# Tuning a nanobody against a Bacillus sigma 54-interacting regulator

The target is a sigma 54-interacting transcriptional regulator from Bacillus.

Target sequence: MAKQFTKNDQPVLITGEIGTGKSRFAQEMAHSFAAQASMKYIYCPIVDEVTLQEAFTHAANHVLYLDEVSAFSIPMQHQVIRFLEDSPATKIIASSSLSLEAMSVSSSFLPELFYRLNVLHIP

Starting nanobody, numbered sequentially along the chain: EVQLVESGGGLVQTGDSLRLSCAASGSTDDLYIMAWFRQAPGKQRELVARVTFYDTTFYADFAKVRFTISRDTAKQTVYLQMSSLRPEDTAVYYCAVQARAGFYWGQGTQVTVSS

Structure prediction before any mutation:
Amino acid sequence: MAKQFTKNDQPVLITGEIGTGKSRFAQEMAHSFAAQASMKYIYCPIVDEVTLQEAFTHAANHVLYLDEVSAFSIPMQHQVIRFLEDSPATKIIASSSLSLEAMSVSSSFLPELFYRLNVLHIP
Amino acid sequence: EVQLVESGGGLVQTGDSLRLSCAASGSTDDLYIMAWFRQAPGKQRELVARVTFYDTTFYADFAKVRFTISRDTAKQTVYLQMSSLRPEDTAVYYCAVQARAGFYWGQGTQVTVSS
């Protein structure tokens, strides 16, 4: 199980309340994915479209950790979808303390992005 | 672990300027974003401005004209230059940083703007 989480380019979604060790777990996964890879931490609530694009531009040879991805606006969610399509070799780890599934039902979170991130789900 | 120490707050009059400083220490590798937030009495904490390692900035609408954020990477310090201060700018101002291991907050510095 853990071996599969760390050996492919598929995104990982980590869910859980604030303070449950999500970022430490993400760092362990990043290290396992590629021993030489460094993780680039993005705290999503303070990032806008321009800053997100900057982060994507500098993502080469990084694992990206999108902390609290539920905070992204709909245009930014589309940016993530495009990045996943354009850069499949970059490992994406996302976290959310909110239910992305519930937000998809209420149209606050794109169903397409939820399904793309929820490939390897870690509760 | 990152420790943040804000300074530069105080009591000023409407129209005055202040410069806030926040020095980061500890595990300061990979400080991608440095930011200022504020919290006025009875209100939620709100983003004022932030700057990335690559000098990309963002300002809240109320700050766009009157406030300037900058960083000194060598000193691991972020600044907020506030001008034309108004009574509604009265708040505790918090430094925050996005580092490799997480997001960290300072203790806050009080800014009080009198009429």

All structures and binding effects here, however plausible, are computed predictions rather than measurements.

## 1. R50L, Y54D and R100K

Would you expect R50L, Y54D and R100K to loosen the binder's hold on the target?

Result: Yes, the predicted hold loosens. The mutations change binder Arg50 and Tyr54 in the CDR2 loop and Arg100 in CDR3. Neither the mutant nor the starting nanobody has a reliable pose, so contacts cannot explain the loss. The starting design remains the parent, the best so far, from which each new mutant is made.

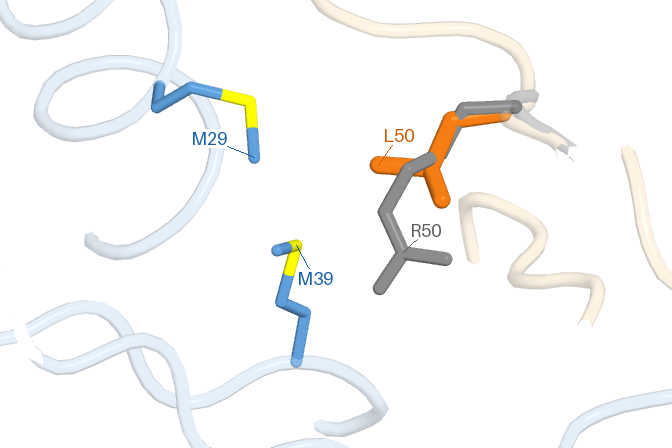
R50L near target Met29 and Met39 (blue), with the old side chain (gray) overlaid on the pose of the new (orange). Each close-up shows one of several predicted models, with close polar atoms joined by dashes; the discussion ignores those that don't recur across predictions.

## 2. R50W, Y54S and Q98R

In deciding what to keep, should we expect the R50W, Y54S and Q98R mutant to bind worse than the parent?

Result: Yes, it is predicted to bind worse. CDR2 trades a charge for a ring and a ring for a small hydroxyl, while CDR3 gains a charge. With no dependable pose, the cause is unclear. The parent stays.

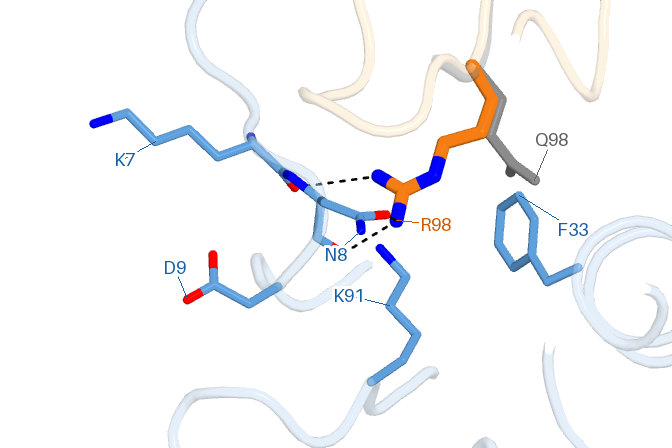
Q98R with target Lys7, Asn8, Asp9, Phe33 and Lys91, the parent overlaid on the mutant's pose.

## 3. Y54W and Q98F

Would Y54W and Q98F help or hurt the interaction?

Result: They hurt, according to the prediction, and are dropped. Extra aromatic bulk in CDR2 and CDR3 leaves the binder's placement uncertain.

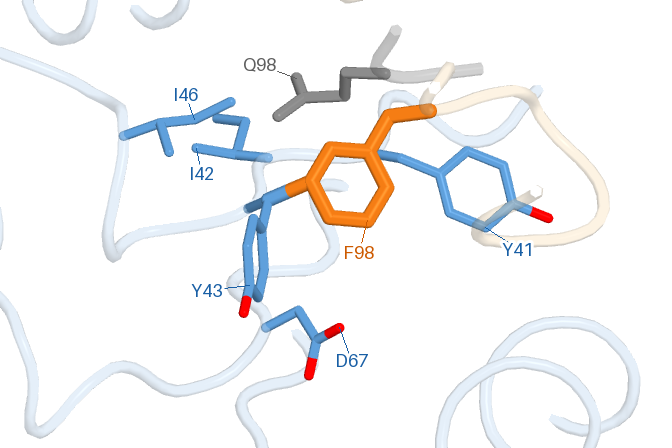
Q98F with target Tyr41, Ile42, Tyr43, Ile46 and Asp67.

## 4. Y32G, Y54F and G102R

Is the Y32G, Y54F and G102R mutant an upgrade over the parent?

Result: No, it is a predicted downgrade. It strips a ring from CDR1 and a hydroxyl from CDR2, and replaces a flexible CDR3 glycine with arginine. No trustworthy pose emerges, and the parent stands.

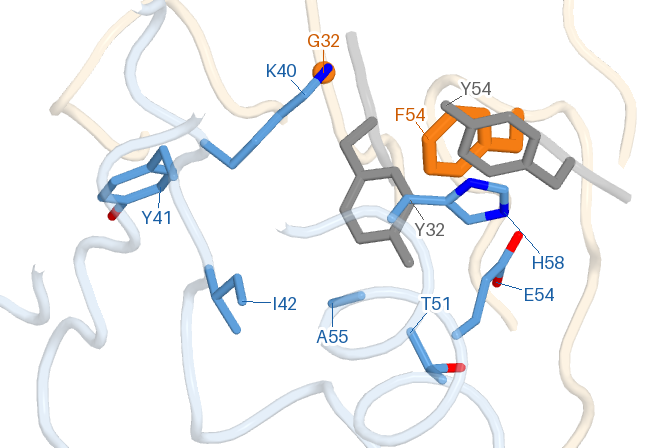
Y32G and Y54F with target Lys40, Ile42, Thr51, Glu54, Ala55 and His58.

## 5. Y54H, T56Y and G102F

Can you say whether the binder attaches better after Y54H, T56Y and G102F?

Result: It is expected to attach less well. New rings in CDR2 and CDR3 yield no well-defined interface to interpret, and none is kept.

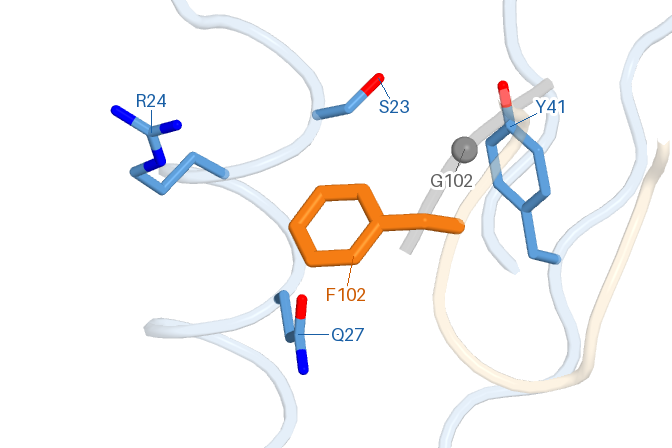
G102F with target Ser23, Arg24, Gln27 and Tyr41.

## 6. I33F, F58L and G102N

If we swap in I33F, F58L and G102N, does the binder hold on any differently?

Result: Yes, its modelled hold weakens. Each of the three loops changes, but the pose stays unresolved and no single mutation can be blamed. The parent is unchanged.

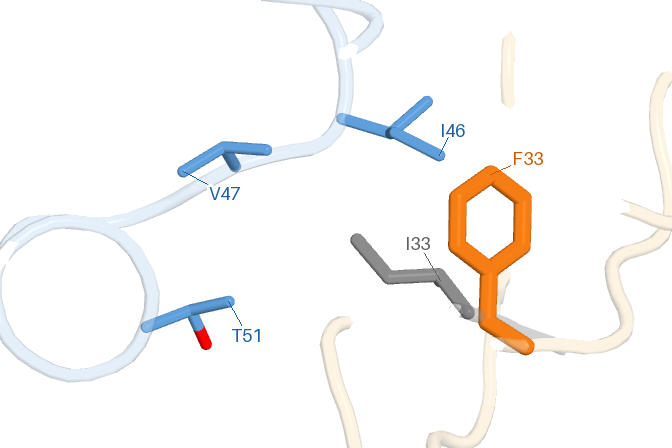
I33F with target Ile46, Val47 and Thr51.

## 7. Y32W

Would you expect Y32W to loosen the binder's hold?

Result: No, it tightens the predicted hold, and this mutant becomes the parent. With tyrosine at this CDR1 position, the binder has no settled pose. Trp32 now rests against target Lys40 and Ile42 on a strand, Val47 in a loop, and Thr51 and Ala55 on a helix, and it hydrogen-bonds to Glu54. The larger ring system probably anchors the binder by bridging strand and helix while still offering a hydrogen-bond donor.

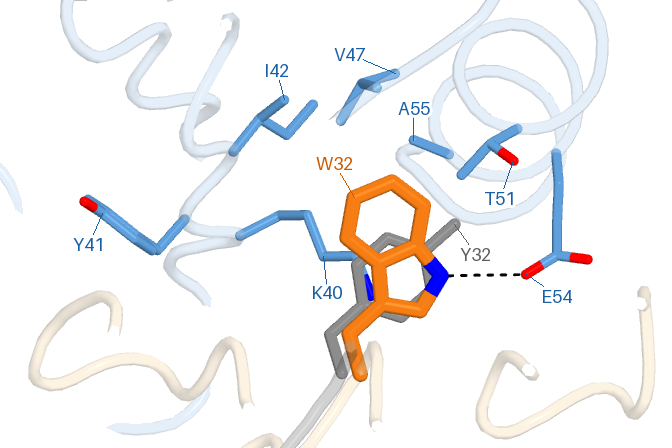
Y32W with target Lys40, Ile42, Val47, Thr51, Glu54 and Ala55.

## 8. R100S and F103L

Should the R100S and F103L mutant bind worse than the parent?

Result: No, it is predicted to bind better, and both CDR3 mutations carry forward. Binder Arg100 hydrogen-bonds to target Gln27 and the Met39 backbone, whereas Ser100 only grazes Lys40. Binder Phe103 lies against target Tyr43 and Ile46, whereas Leu103 meets Tyr41 and Tyr43.

The pose also shifts. Binder Trp32 leaves target Lys40, Ile42 and Val47 and leans on Glu54, while binder Ile33 gains Val47 and Thr51. The smaller side chains may let the binder seat better, though their separate effects are unknown.

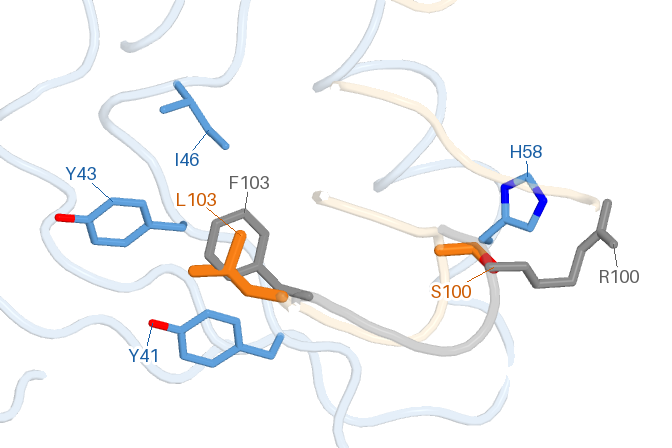
F103L and R100S with target Tyr41, Tyr43, Ile46 and His58, the old binder overlaid on the new pose.

## 9. Y54F

Would Y54F help or hurt the interaction?

Result: It hurts predicted binding, so Tyr54 stays. This CDR2 tyrosine hydrogen-bonds to target Asp48 and touches Val50. Phenylalanine, lacking the hydroxyl, lies against target Glu54 instead. Binder Trp32 loses its Glu54 contact, although Gln98 gains packing against target Tyr41. The missing hydrogen bond plausibly contributes to the loss.

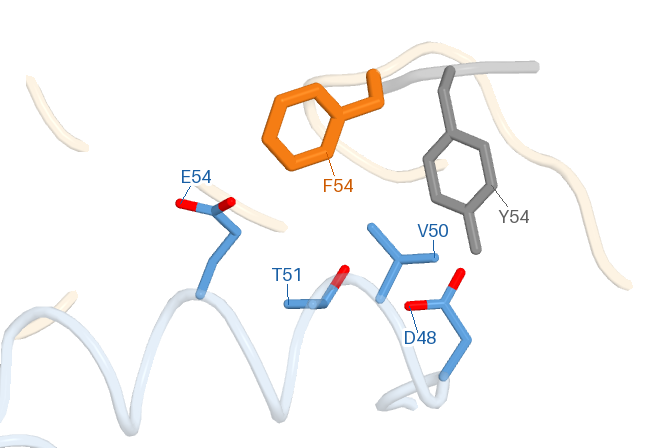
Y54F with target Asp48, Val50, Thr51 and Glu54.

## 10. Y54R

Is Y54R an upgrade over the parent?

Result: No, it is a computed downgrade and is set aside. Arginine might seem a natural partner for target Asp48, but it keeps only the Val50 contact. Binder Phe53 gains target Thr51, apparently too little to make up for the lost hydrogen bond.

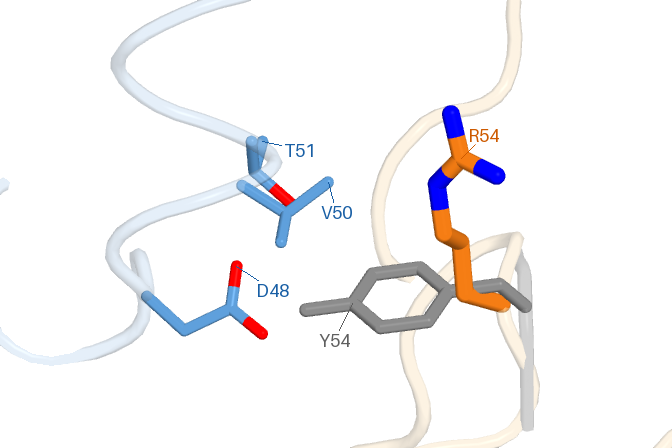
Y54R with target Asp48, Val50 and Thr51.

## 11. T52H, T56K and A101W

After T52H, T56K and A101W, does the binder attach better than before?

Result: No, it is predicted to attach about as before, so the parent stays. In CDR2, Thr52 only brushes target Asp48 and Thr51, while His52 packs against the first and hydrogen-bonds to the second. Lys56 loses threonine's faint contact with Asp48, and Trp101 in CDR3 engages the target strand no more than alanine does. Binder Trp32 and Phe53 gain packing, but framework Leu47 loses target Ile46. Gains and losses may cancel.

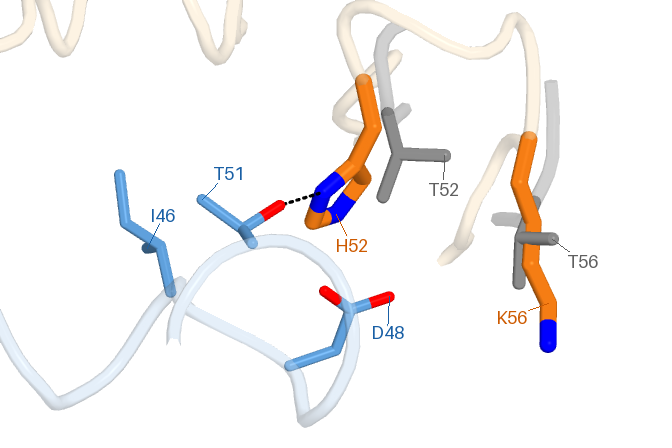
T52H and T56K with target Ile46, Asp48 and Thr51.

## 12. T52I

If we swap in T52I, does the binder hold on any differently?

Result: Yes, its predicted hold is far weaker, and the parent is kept. Binder Thr52 makes only light contact with target Asp48 and Thr51, yet isoleucine leaves no reliable pose. Size alone is an unlikely cause, since histidine fits in mutant 11. A branched, wholly nonpolar side chain may suit these polar neighbours poorly.

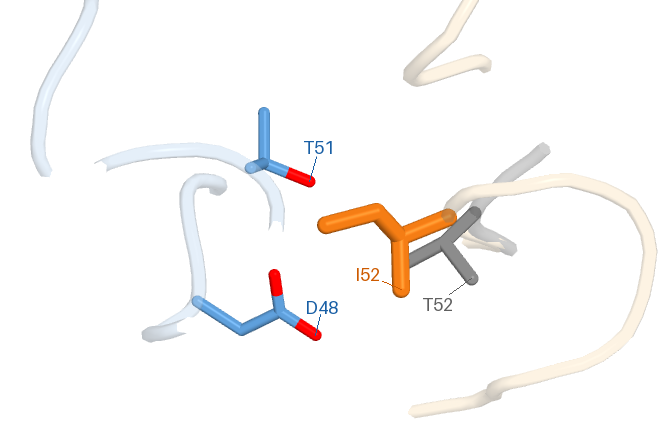
T52I overlaid on the parent's pose, with target Asp48 and Thr51.

## 13. W32S, Y54I and L103F

Would you expect W32S, Y54I and L103F to loosen the hold?

Result: Yes, the modelled hold loosens, and the mutant is dropped. Binder Trp32 covers Thr51, Glu54, Ala55 and His58 on the target helix, while serine just reaches Thr51. Ile54 loses the bond to target Asp48. Phe103 adds target Ile46, but binder Gln98 loses Ile42. Uncovering the helix is a likely cost, though it is not isolated here.

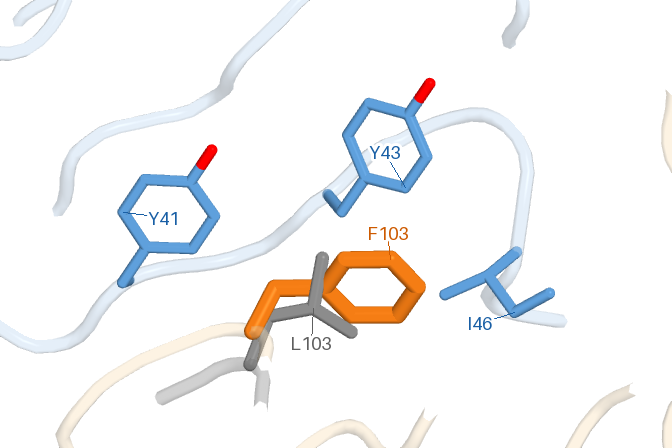
L103F with target Tyr41, Tyr43 and Ile46.

## 14. I33V, Y54R and A99T

As we choose what to keep, should the I33V, Y54R and A99T mutant bind worse than the parent?

Result: No, it is expected to bind better, and it becomes the parent. Val33 in CDR1 keeps isoleucine's contacts with target Ile46, Val47 and Thr51. Arg54 gives up the bond to target Asp48 and only skims Val50. Thr99 in CDR3 grazes target Tyr41, where alanine makes no lasting contact.

Elsewhere, binder Thr52 settles against target Asp48, and Phe53 against Val50 and Thr51. Since Y54R alone hurts, the benefit probably depends on one or both of its companions, perhaps through a closer fit of CDR2.

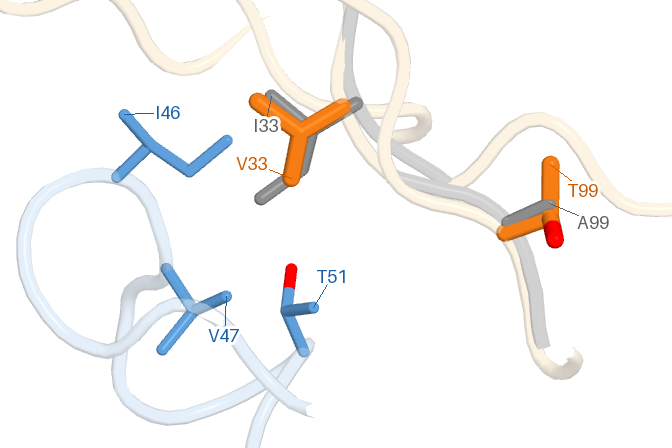
I33V and A99T with target Ile46, Val47 and Thr51.

## 15. T52H and Q98V

Would T52H and Q98V help or hurt the interaction?

Result: They hurt predicted binding badly, and the parent stays. Binder Thr52 rests on target Asp48, while Gln98 hydrogen-bonds to the backbone of target Tyr41 and Tyr43 and touches Ile42. The mutant has no dependable pose. Valine's side chain cannot form those bonds, and His52 is tolerated in mutant 11, so Q98V is the likelier cause, though unproven.

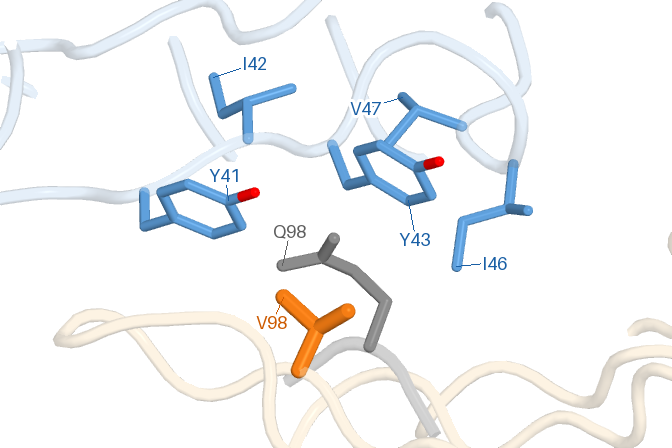
Q98V with target Tyr41, Ile42, Tyr43, Ile46 and Val47.

## 16. S100A

Is S100A an upgrade over the parent?

Result: No, it is a sideways move in the prediction, and Ser100 stays. Both side chains touch target His58, which suggests that the hydroxyl adds little.

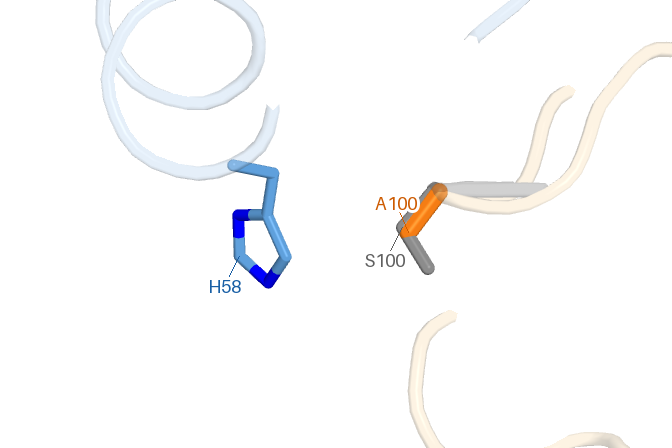
S100A with target His58.

## 17. Q98N, A101T and G102A

Can you say whether the binder attaches better after Q98N, A101T and G102A?

Result: Yes, it is predicted to attach better, and all three CDR3 mutations are kept. The shorter Asn98 preserves the bonds to the backbone of target Tyr41 and Tyr43, and its packing moves from Ile42 to Tyr41. Thr101 and Ala102, like the residues they replace, only brush the strand.

Binder Ser100 gains a backbone-to-backbone hydrogen bond with target Tyr41, while binder Phe37 loses Tyr43 and Thr52 loses Asp48. Together the mutations may align CDR3 more closely with the strand.

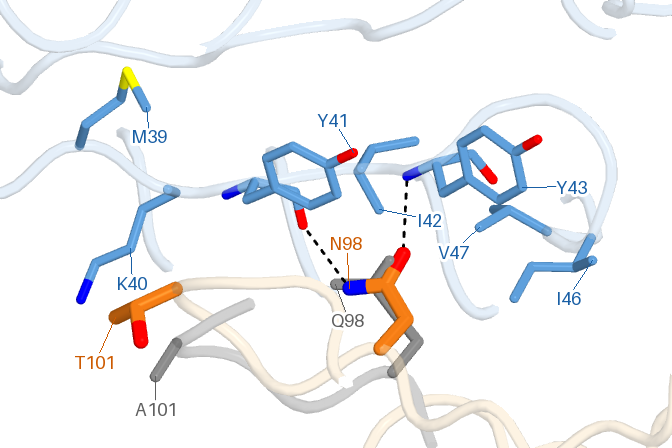
Q98N and A101T with target Met39 through Tyr43, Ile46 and Val47.

## What this target wants from a binder

Mutant 17 is the best design overall, with a confidently modelled interface and far better predicted binding than the start. It carries Y32W, I33V, Y54R, Q98N, A99T, R100S, A101T, G102A and F103L.

Final sequence: EVQLVESGGGLVQTGDSLRLSCAASGSTDDLWVMAWFRQAPGKQRELVARVTFRDTTFYADFAKVRFTISRDTAKQTVYLQMSSLRPEDTAVYYCAVNTSTALYWGQGTQVTVSS

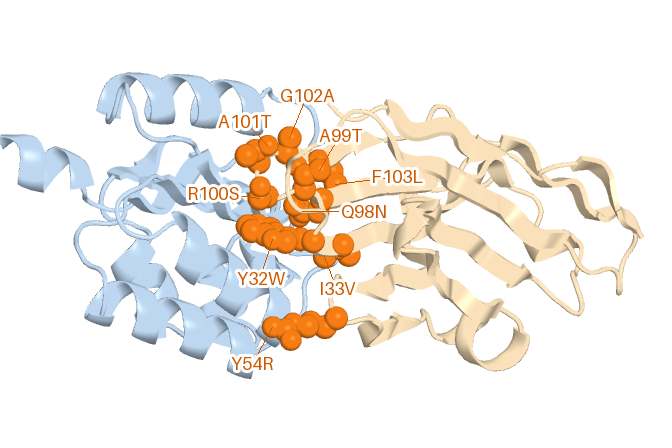
The final complex, with the target pale blue, the binder pale orange and side chains that differ from the start as orange spheres.

On the target helix, the predictions favor large aromatic side chains. Binder Trp32, the only mutation to help when made alone, covers Thr51, Glu54, Ala55 and His58 and reaches Ile42 on the strand. Binder Phe53 joins it against Thr51 and Glu54.

Along the target strand, they favor an amide at binder position 98 to bond with the backbone of Tyr41 and Tyr43, a small residue at 100, and leucine at 103 against both tyrosines. Target Ile46 sits among nonpolar binder residues Val33, Ala35, Phe37 and Leu47, while binder Arg50 packs against it and bonds to its backbone.

The predictions argue against isoleucine at binder position 52 and, from combined mutations only, against small residues at 32 or nonpolar ones at 98. Replacing Tyr54 alone is unfavorable in both cases tried, though arginine is accepted alongside other changes. Binder Asp30 remains close to the like-charged target Glu54, a possible repulsion that no mutant tests.